# Binder design against a Suppressor of forked domain-containing protein

The target is a Suppressor of forked domain-containing protein from Mesangiospermae, possibly just one domain of it.

Target sequence: VNLIFSESHTLEFEELWMYYIKLLQKNLNQLSLSRVWPSILKGVQTYPYNPKSYASMLTLSCLYSVPNNLRLTLDKCSQRDPSIVALLFALSFEWSKAGSYNRIHSLFERALADDKLQKSVLLWRCYLAYEAEIACNTSAARRVFFRAIHACPWSKRLWLDGFQKLSSVLTMKELSDLQEVMHGKELFIRTDIYEILLQDEDDI

Starting binder, the first baseline: MRRFRRLDGDEVEFLYFAEALAFFLLTMAPSLSPDSILDLVVREFSDTTGISFSEERYRALRDFIKFYVRLRR

Co-folded model of the target and the binder:
């Protein structure tokens, strides 16, 4: 098995390694963690931008008692030229370990500073939900919401998230001003604000 | 020799980005079904970049999501 991966010259070798890791995890009942874990770590080290090794590493760390220093491993992989993939997995790790507010906040800000992610409706929705519902930091949640709608003005769902999650902190004037901004950007919302506030939708 | 060290904007990195985003979702919202995660990620790329998934990439993303949702249960 290790001989197959001694030369990582092509995408085909990377794909083969990821398939191998998948098979190891499928057969965890027949294999001990001590035989599977080193292969997954090597995958992260050899292919630091492939999400499959990271996903395997984090999943097993949630299910089993695994060695320390996962945070160090993730920090190392993101230090030189932090990829969006590495940032998202670092964020996934800190989220799953109930990481400090400052760490999670910093990771969201680093991710949203990237040109490819700064207009990600999904990532903004997650950030708003984090600040409003997990961190319970209403002032930060409010700032995130206003930044999000300026970054992604086309997203009706993002506006609805903001109204739903921030209803207790937005004044009636702010709500009215936001509704006027939505109308001026040619976003048509036929639901009045009270219907939005009563809506119980996505868990995110 | 090929290297994948970070997203470089090419189509090769498209699936990696989608899988990382899907894994983040299954982590923060463990009650979401695999189909819901898949829909959210696919819609994200359609809305944000206008990139649509080929059948091959759609299947790969779906398989990734189902595998890790099942494994984490």
């Amino acid at each position: 098995v290790n001989l197959i991966f001694s030369e990582s010259h092509t995408l085909e070798f990377e794909e083969l390694w990821m398939y191998y890791i998948k098979l190891l995890q499928k057969n965890l009942n027949q294999l001990s963690l001590s035989r599977v874990w080193p292969s997954i770590l090597k995958g992260v080290q050899t292919y630091p931008y492939n999400p499959k090794s990271y996903a395997s590493m984090l999943t097993l760390s949630c299910l089993y008692s695994v060695p320390n220093n996962l945070r160090l491993t993730l920090d190392k992989c993101s230090q030189r030229d932090p990829s969006i993939v590495a940032l998202l997995f670092a964020l996934s790790f800190e989220w799953s370990k109930a990481g400090s507010y400052n760490r999670i906040h910093s990771l969201f800000e680093r991710a949203l500073a990237d040109d490819k992610l700064q207009k990600s409706v999904l990532l903004w929705r997650c950030y708003l939900a984090y600040e409003a519902e997990i961190a319970c930091n209403t002032s930060a949640a409010r700032r995130v919401f206003f930044r999000a709608i300026h970054a992604c003005p086309w997203s009706k769902r993002l506006w609805l998230d903001g109204f739903q999650k921030l209803s207790s902190v937005l004044t009636m004037k702010e709500l009215s001003d936001l509704q006027e901004v939505m109308h001026g950007k040619e976003l048509f919302i036929r639901t009045d604000i009270y219907e939005i506030l009563l809506q119980d939708e996505d868990d995110i | 020799m090929r290297r994948f060290r970070r997203l470089d904007g090419d189509e090769v990195e498209f699936l990696y980005f989608a899988e990382a985003l899907a894994f983040f979702l299954l982590t923060m919202a463990p009650s979401l079904s695999p189909d819901s995660i898949l829909d959210l990620v696919v819609r994200e790329f359609s809305d944000t970049t206008g990139i649509s998934f080929s059948e091959e990439r759609y299947r790969a993303l779906r398989d990734f999501i189902k595998f890790y949702v099942r494994l984490r249960r």

Every structure and outcome here comes from computational prediction, not measurement.

## Design 1: F17L and E19T

Problem: In binder helix 1, F17 rests against target I84, L88 and L117, while E19 touches target P51 and forms a salt bridge with K52. Which way do F17L and E19T push predicted binding?

Solution: Sharply downward, with no reliable pose. A smaller hydrophobic side chain or the missing charge could be responsible. Neither substitution is kept.

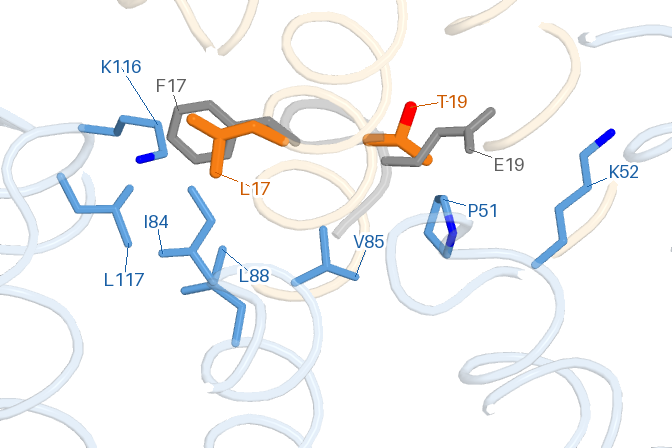
F17L and E19T near target P51, K52, I84 and L88, with old side chains gray, new ones orange and target residues blue. The close-ups each come from a single predicted structure, whose polar contacts are dashed; some don't hold up in repeat predictions, and the text doesn't count them.

## Design 2: L71Y

Problem: L71, in binder helix 3, lies against target Q25 and T59. Is L71Y predicted to engage the target more strongly?

Solution: No, about as strongly, so the baseline stays. Tyrosine adds target L63 and a hydrogen bond to the Q25 backbone, but binder R72 loses target T59, perhaps cancelling the gain.

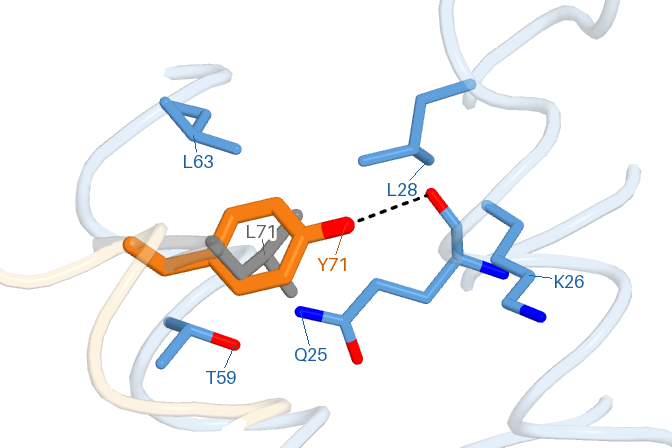
L71Y with target Q25, T59 and L63.

## Design 3: R2L

Problem: R2, in the binder's opening loop, makes no lasting target contact. Does R2L help or hurt predicted binding?

Solution: Neither, and it is set aside. Leucine only grazes target I84, probably too little to matter.

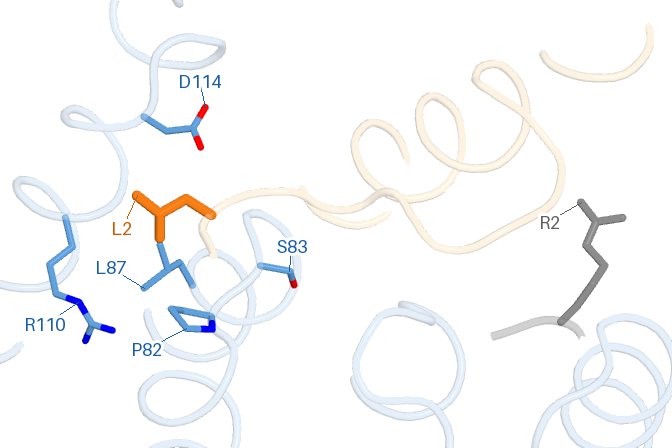
R2L with target P82, S83 and L87, the old binder overlaid on the new pose.

## Design 4: E19D and S31G

Problem: Binder E19 pairs with target K52, while loop residue S31 has no consistent contact. With E19D and S31G, is modelled binding tighter or looser?

Solution: Far looser, with no dependable pose, and both are dropped. Aspartate keeps the charge but may not reach K52; alternatively, glycine may make the loop too flexible.

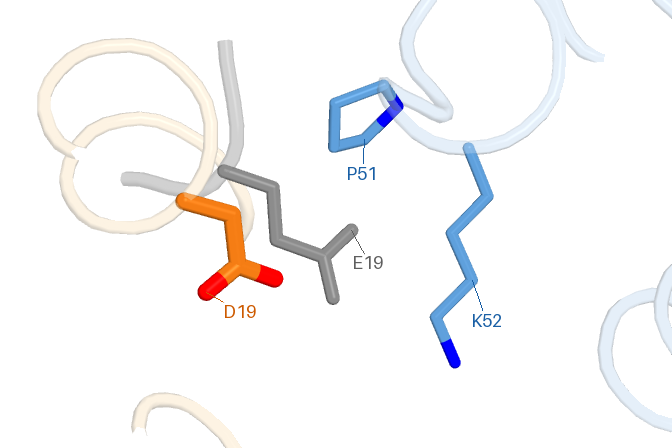
E19D with target P51 and K52.

## Design 5: E44D

Problem: E44, in binder helix 2, sits against target S120 and L122, hydrogen bonding to S120 and the backbone of V121 and L122. Is the E44D variant a stronger or weaker predicted binder?

Solution: Stronger, and it becomes the baseline. The contacts are unchanged, so they do not explain the gain. Possibly the shorter side chain holds its carboxylate against the target backbone with less loss of freedom.

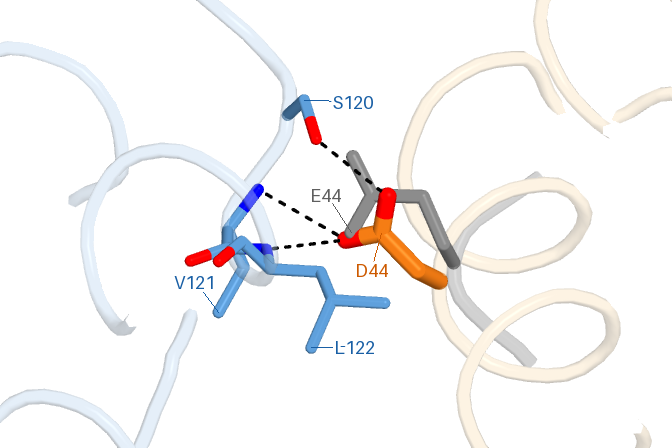
E44D with target S120, V121 and L122.

## Design 6: L25V

Problem: L25, in binder helix 1, leans on target L122. Where does L25V land in predicted binding, relative to the baseline?

Solution: On par, so L25 stays. Valine still reaches L122, suggesting a smaller hydrophobic residue suffices. Binder R43 also comes near target R157, a like charge.

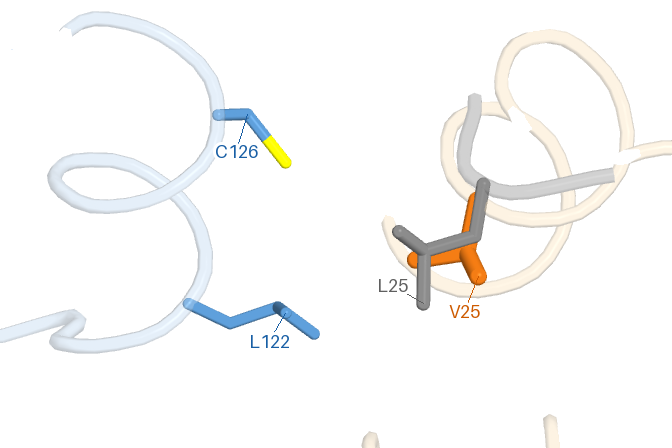
L25V with target L122 and C126.

## Design 7: E13L and F67W

Problem: E13, in binder helix 1, brushes target K116, and F67, in helix 3, lies along target K22, Q25 and K26. In which direction do E13L and F67W move predicted binding?

Solution: Downward, and the baseline stands. The pose shifts, with L13 meeting target Y49 and W67 moving to target K52 and A55. Binder E19 loses its salt bridge, while A20 and F64 lose target F89 and A55, respectively. The larger ring may not fit the old site.

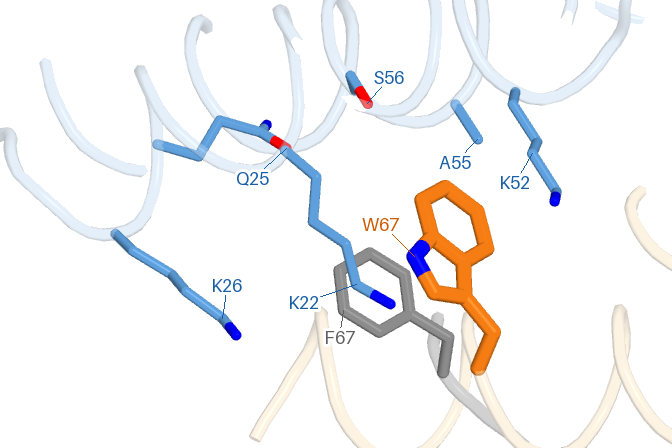
F67W with target K22, Q25, K26, K52 and A55.

## Design 8: E13L

Problem: Binder E13 only skims target K116. Will E13L alone strengthen modelled binding?

Solution: No, it is about as strong and is not adopted. L13 has no persistent contact, though binder L7 picks up target L11. This points to F67W as the likelier cause of the previous decline.

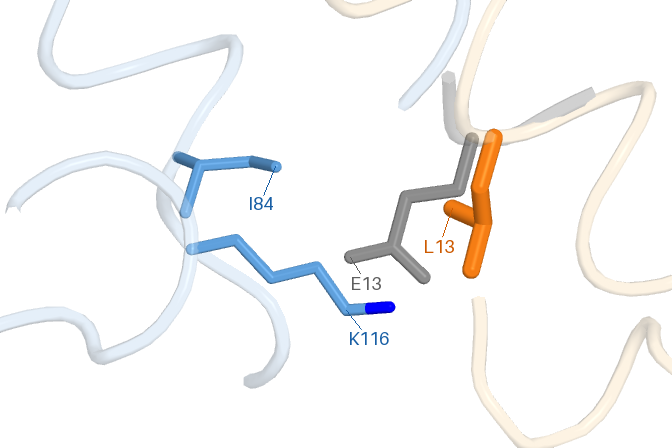
E13L with target I84 and K116.

## Design 9: E13L and F23L

Problem: E13L now comes with F23L. In binder helix 1, F23 nestles among target A55, L58, F89 and S92. Does the pair help or hurt predicted binding?

Solution: It hurts greatly and is discarded. L13 meets target Y49, while L23 keeps only A55 and F89. Binder L21 gains target L88, but the E19 salt bridge goes and helix 3 loses contacts. Since E13L alone is neutral, the pocket probably needs the larger aromatic side chain at 23.

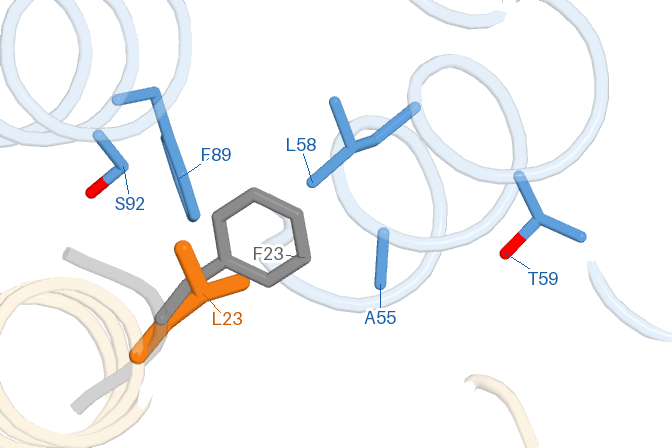
F23L with target A55, L58, F89 and S92.

## Design 10: F24Q and T27R

Problem: In binder helix 1, F24 sits among target L91, S92, W95, F108 and C126, and T27 touches target S92, W95 and S96. Do F24Q and T27R tighten or loosen predicted binding?

Solution: They loosen it drastically, leaving no trustworthy pose, and neither is kept. Polar glutamine may suit the hydrophobic pocket poorly, or arginine may crowd its rim.

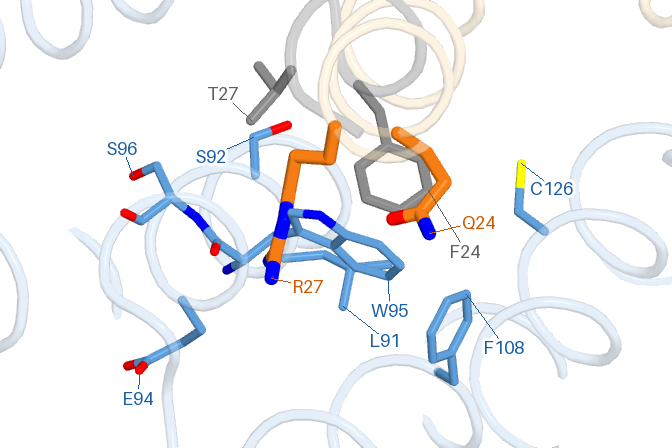
F24Q and T27R with target L91, W95, S96 and F108, the variant overlaid on the earlier design's pose.

## Design 11: E19K

Problem: Binder E19 touches target P51 and offers its negative charge to K52. Is E19K a stronger or weaker predicted binder than the baseline?

Solution: Much weaker, so E19 stays. Lysine retains P51 but cannot form the salt bridge, and probably repels K52. The pose shifts, binder Y16 loses its hydrogen bond to target N50, and binder F67 leaves target Q25 and K26.

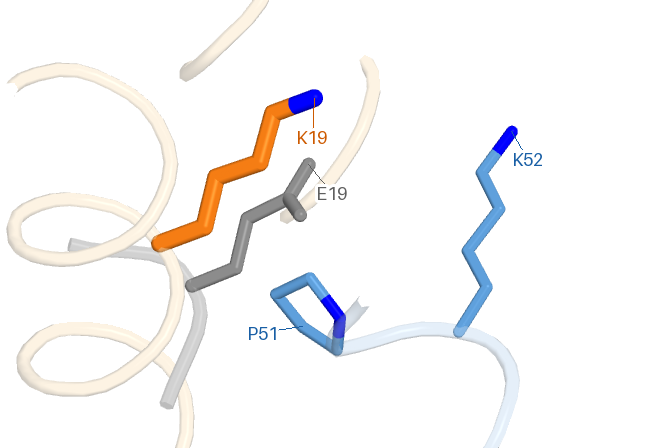
E19K with target P51 and K52.

## Design 12: Y68D

Problem: Y68, in binder helix 3, covers target A55 and S56 and hydrogen bonds to S56 and the K52 backbone. Where does Y68D place predicted binding?

Solution: Below the baseline, which is retained. Aspartate scarcely reaches A55, and in the shifted pose binder T27, F67 and R72 each lose contact with part of the target. It seems too short to replace tyrosine's ring and hydroxyl.

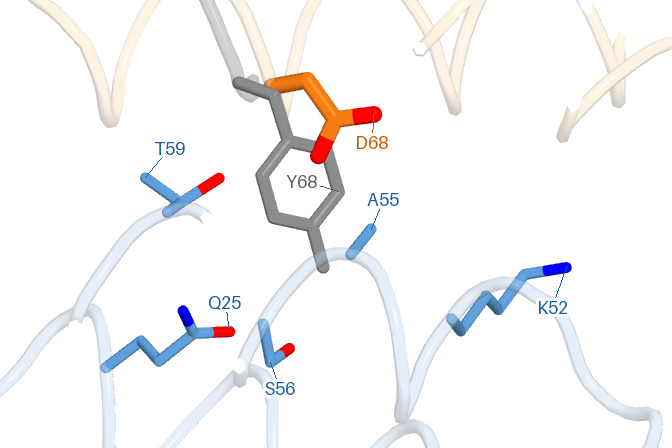
Y68D with target K52, A55 and S56.

## Design 13: A20M and M28T

Problem: In binder helix 1, A20 fits against target V85, L88 and F89, and M28 against target W95 and C126. Which way do A20M and M28T send predicted binding?

Solution: Steeply downward, and both are dropped. M20 adds target P51, T28 keeps only W95, and the pose shifts, breaking the E19 salt bridge and the bond from binder Y16 to target N50. Methionine may wedge the helix away, though polar threonine could also contribute.

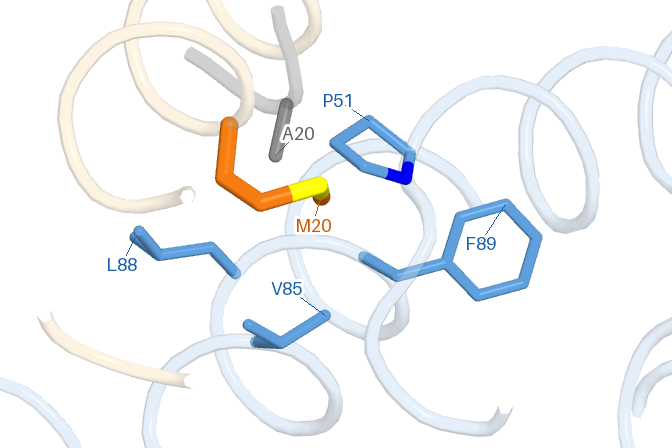
A20M with target P51, V85, L88 and F89.

## Design 14: F17I and M28V

Problem: Binder F17 contacts target I84, L88 and L117, and binder M28 contacts target W95 and C126. Are F17I and M28V predicted to grip the target more strongly?

Solution: Yes, and the pair joins E44D in the baseline. I17 trades L88 for K116, while V28 keeps only W95. Compact hydrophobic side chains may let the helix seat better, but neither substitution can be credited alone.

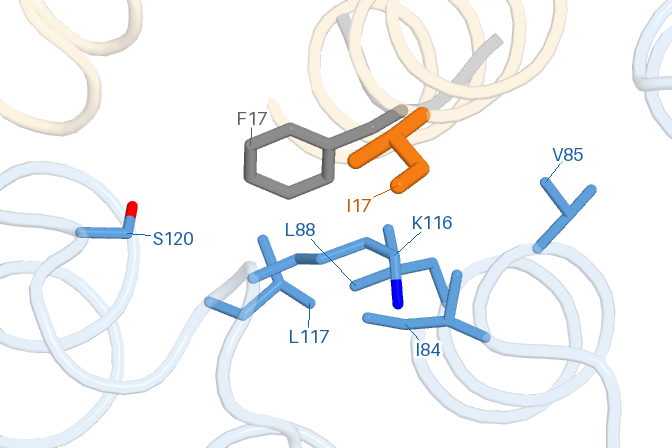
F17I with target I84, L88, K116 and L117.

## Design 15: I17F and T27A

Problem: Binder I17 touches target I84, K116 and L117, and binder T27 now rests on target S96. Do I17F and T27A help or hurt modelled binding?

Solution: They hurt, so the baseline holds. F17 regains its earlier contacts, A27 only brushes target S92, W95 and S96, and binder R72 loses target T59. Either the returning ring or the thinner packing at 27 could explain it.

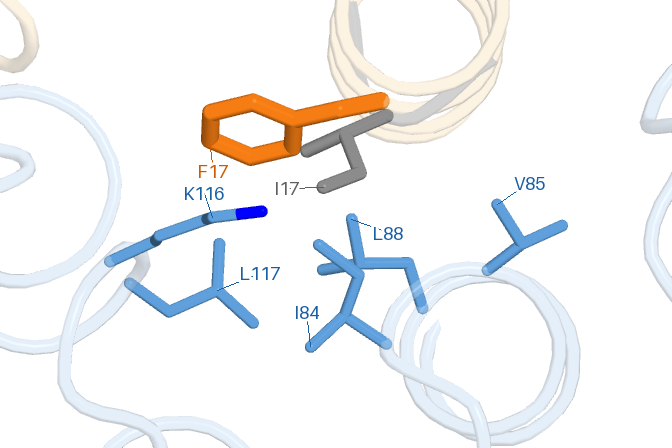
I17F with target I84, L88, K116 and L117.

## Design 16: F23Y and T48V

Problem: Binder F23 fills the pocket at target A55, L58, F89 and S92. T48, in binder helix 2, touches target K119 and hydrogen bonds to its backbone. Is predicted binding tighter or looser with F23Y and T48V?

Solution: Neither, and they are not carried forward. Y23 keeps the pocket contacts and adds hydrogen bonding to target T59, while V48 still touches K119 but loses its bond. The effects may cancel, or both may be small.

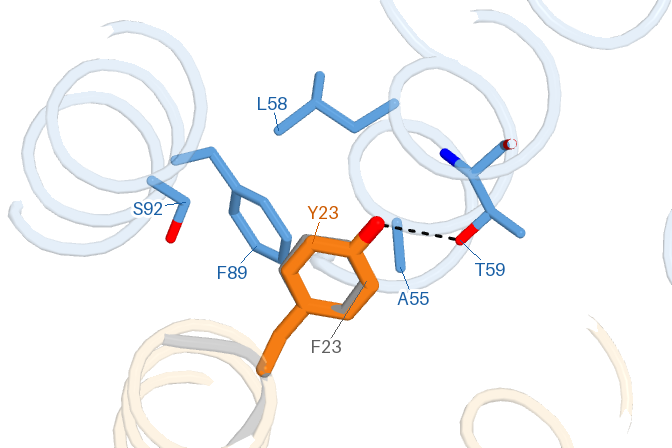
F23Y with target A55, L58, T59, F89 and S92.

## What the target wants

The best binder is design 14, carrying F17I, M28V and E44D, with far better predicted binding than the start.

Final sequence: MRRFRRLDGDEVEFLYIAEALAFFLLTVAPSLSPDSILDLVVRDFSDTTGISFSEERYRALRDFIKFYVRLRR

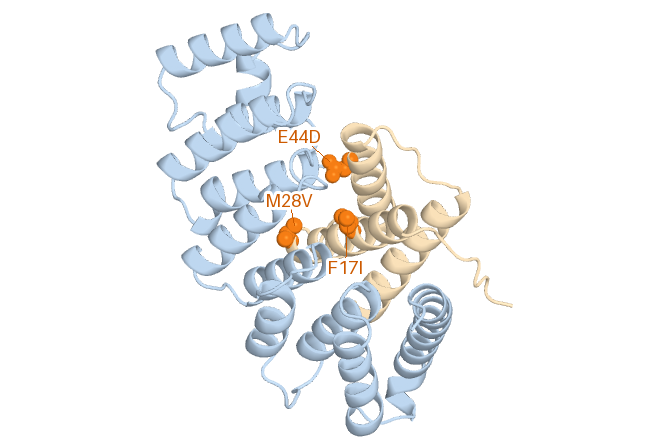
The final complex, with target pale blue, binder pale orange and side chains that differ from the start as orange spheres.

On binder helix 1, the predictions favor glutamate at 19, facing target K52, and an aromatic ring at 23, beside target F89. I17 and V28 are favored as a pair. A20, F24 and T27 appear worth keeping, though each is changed only alongside another substitution. Binder Y16 hydrogen bonds to target E14 and N50 but is untested.

On helix 2, the predictions favor aspartate at 44, against target S120 to L122. On helix 3, they favor Y68 against target S56 and probably F67 along target K22, Q25 and K26. Binder positions 2, 13, 25 and 71 tolerate the substitutions tried.

The predictions argue against lysine at binder position 19 and aspartate at 68. Less certainly, they disfavor leucine at 23, tryptophan at 67, bulk at 20 and a polar residue at 24.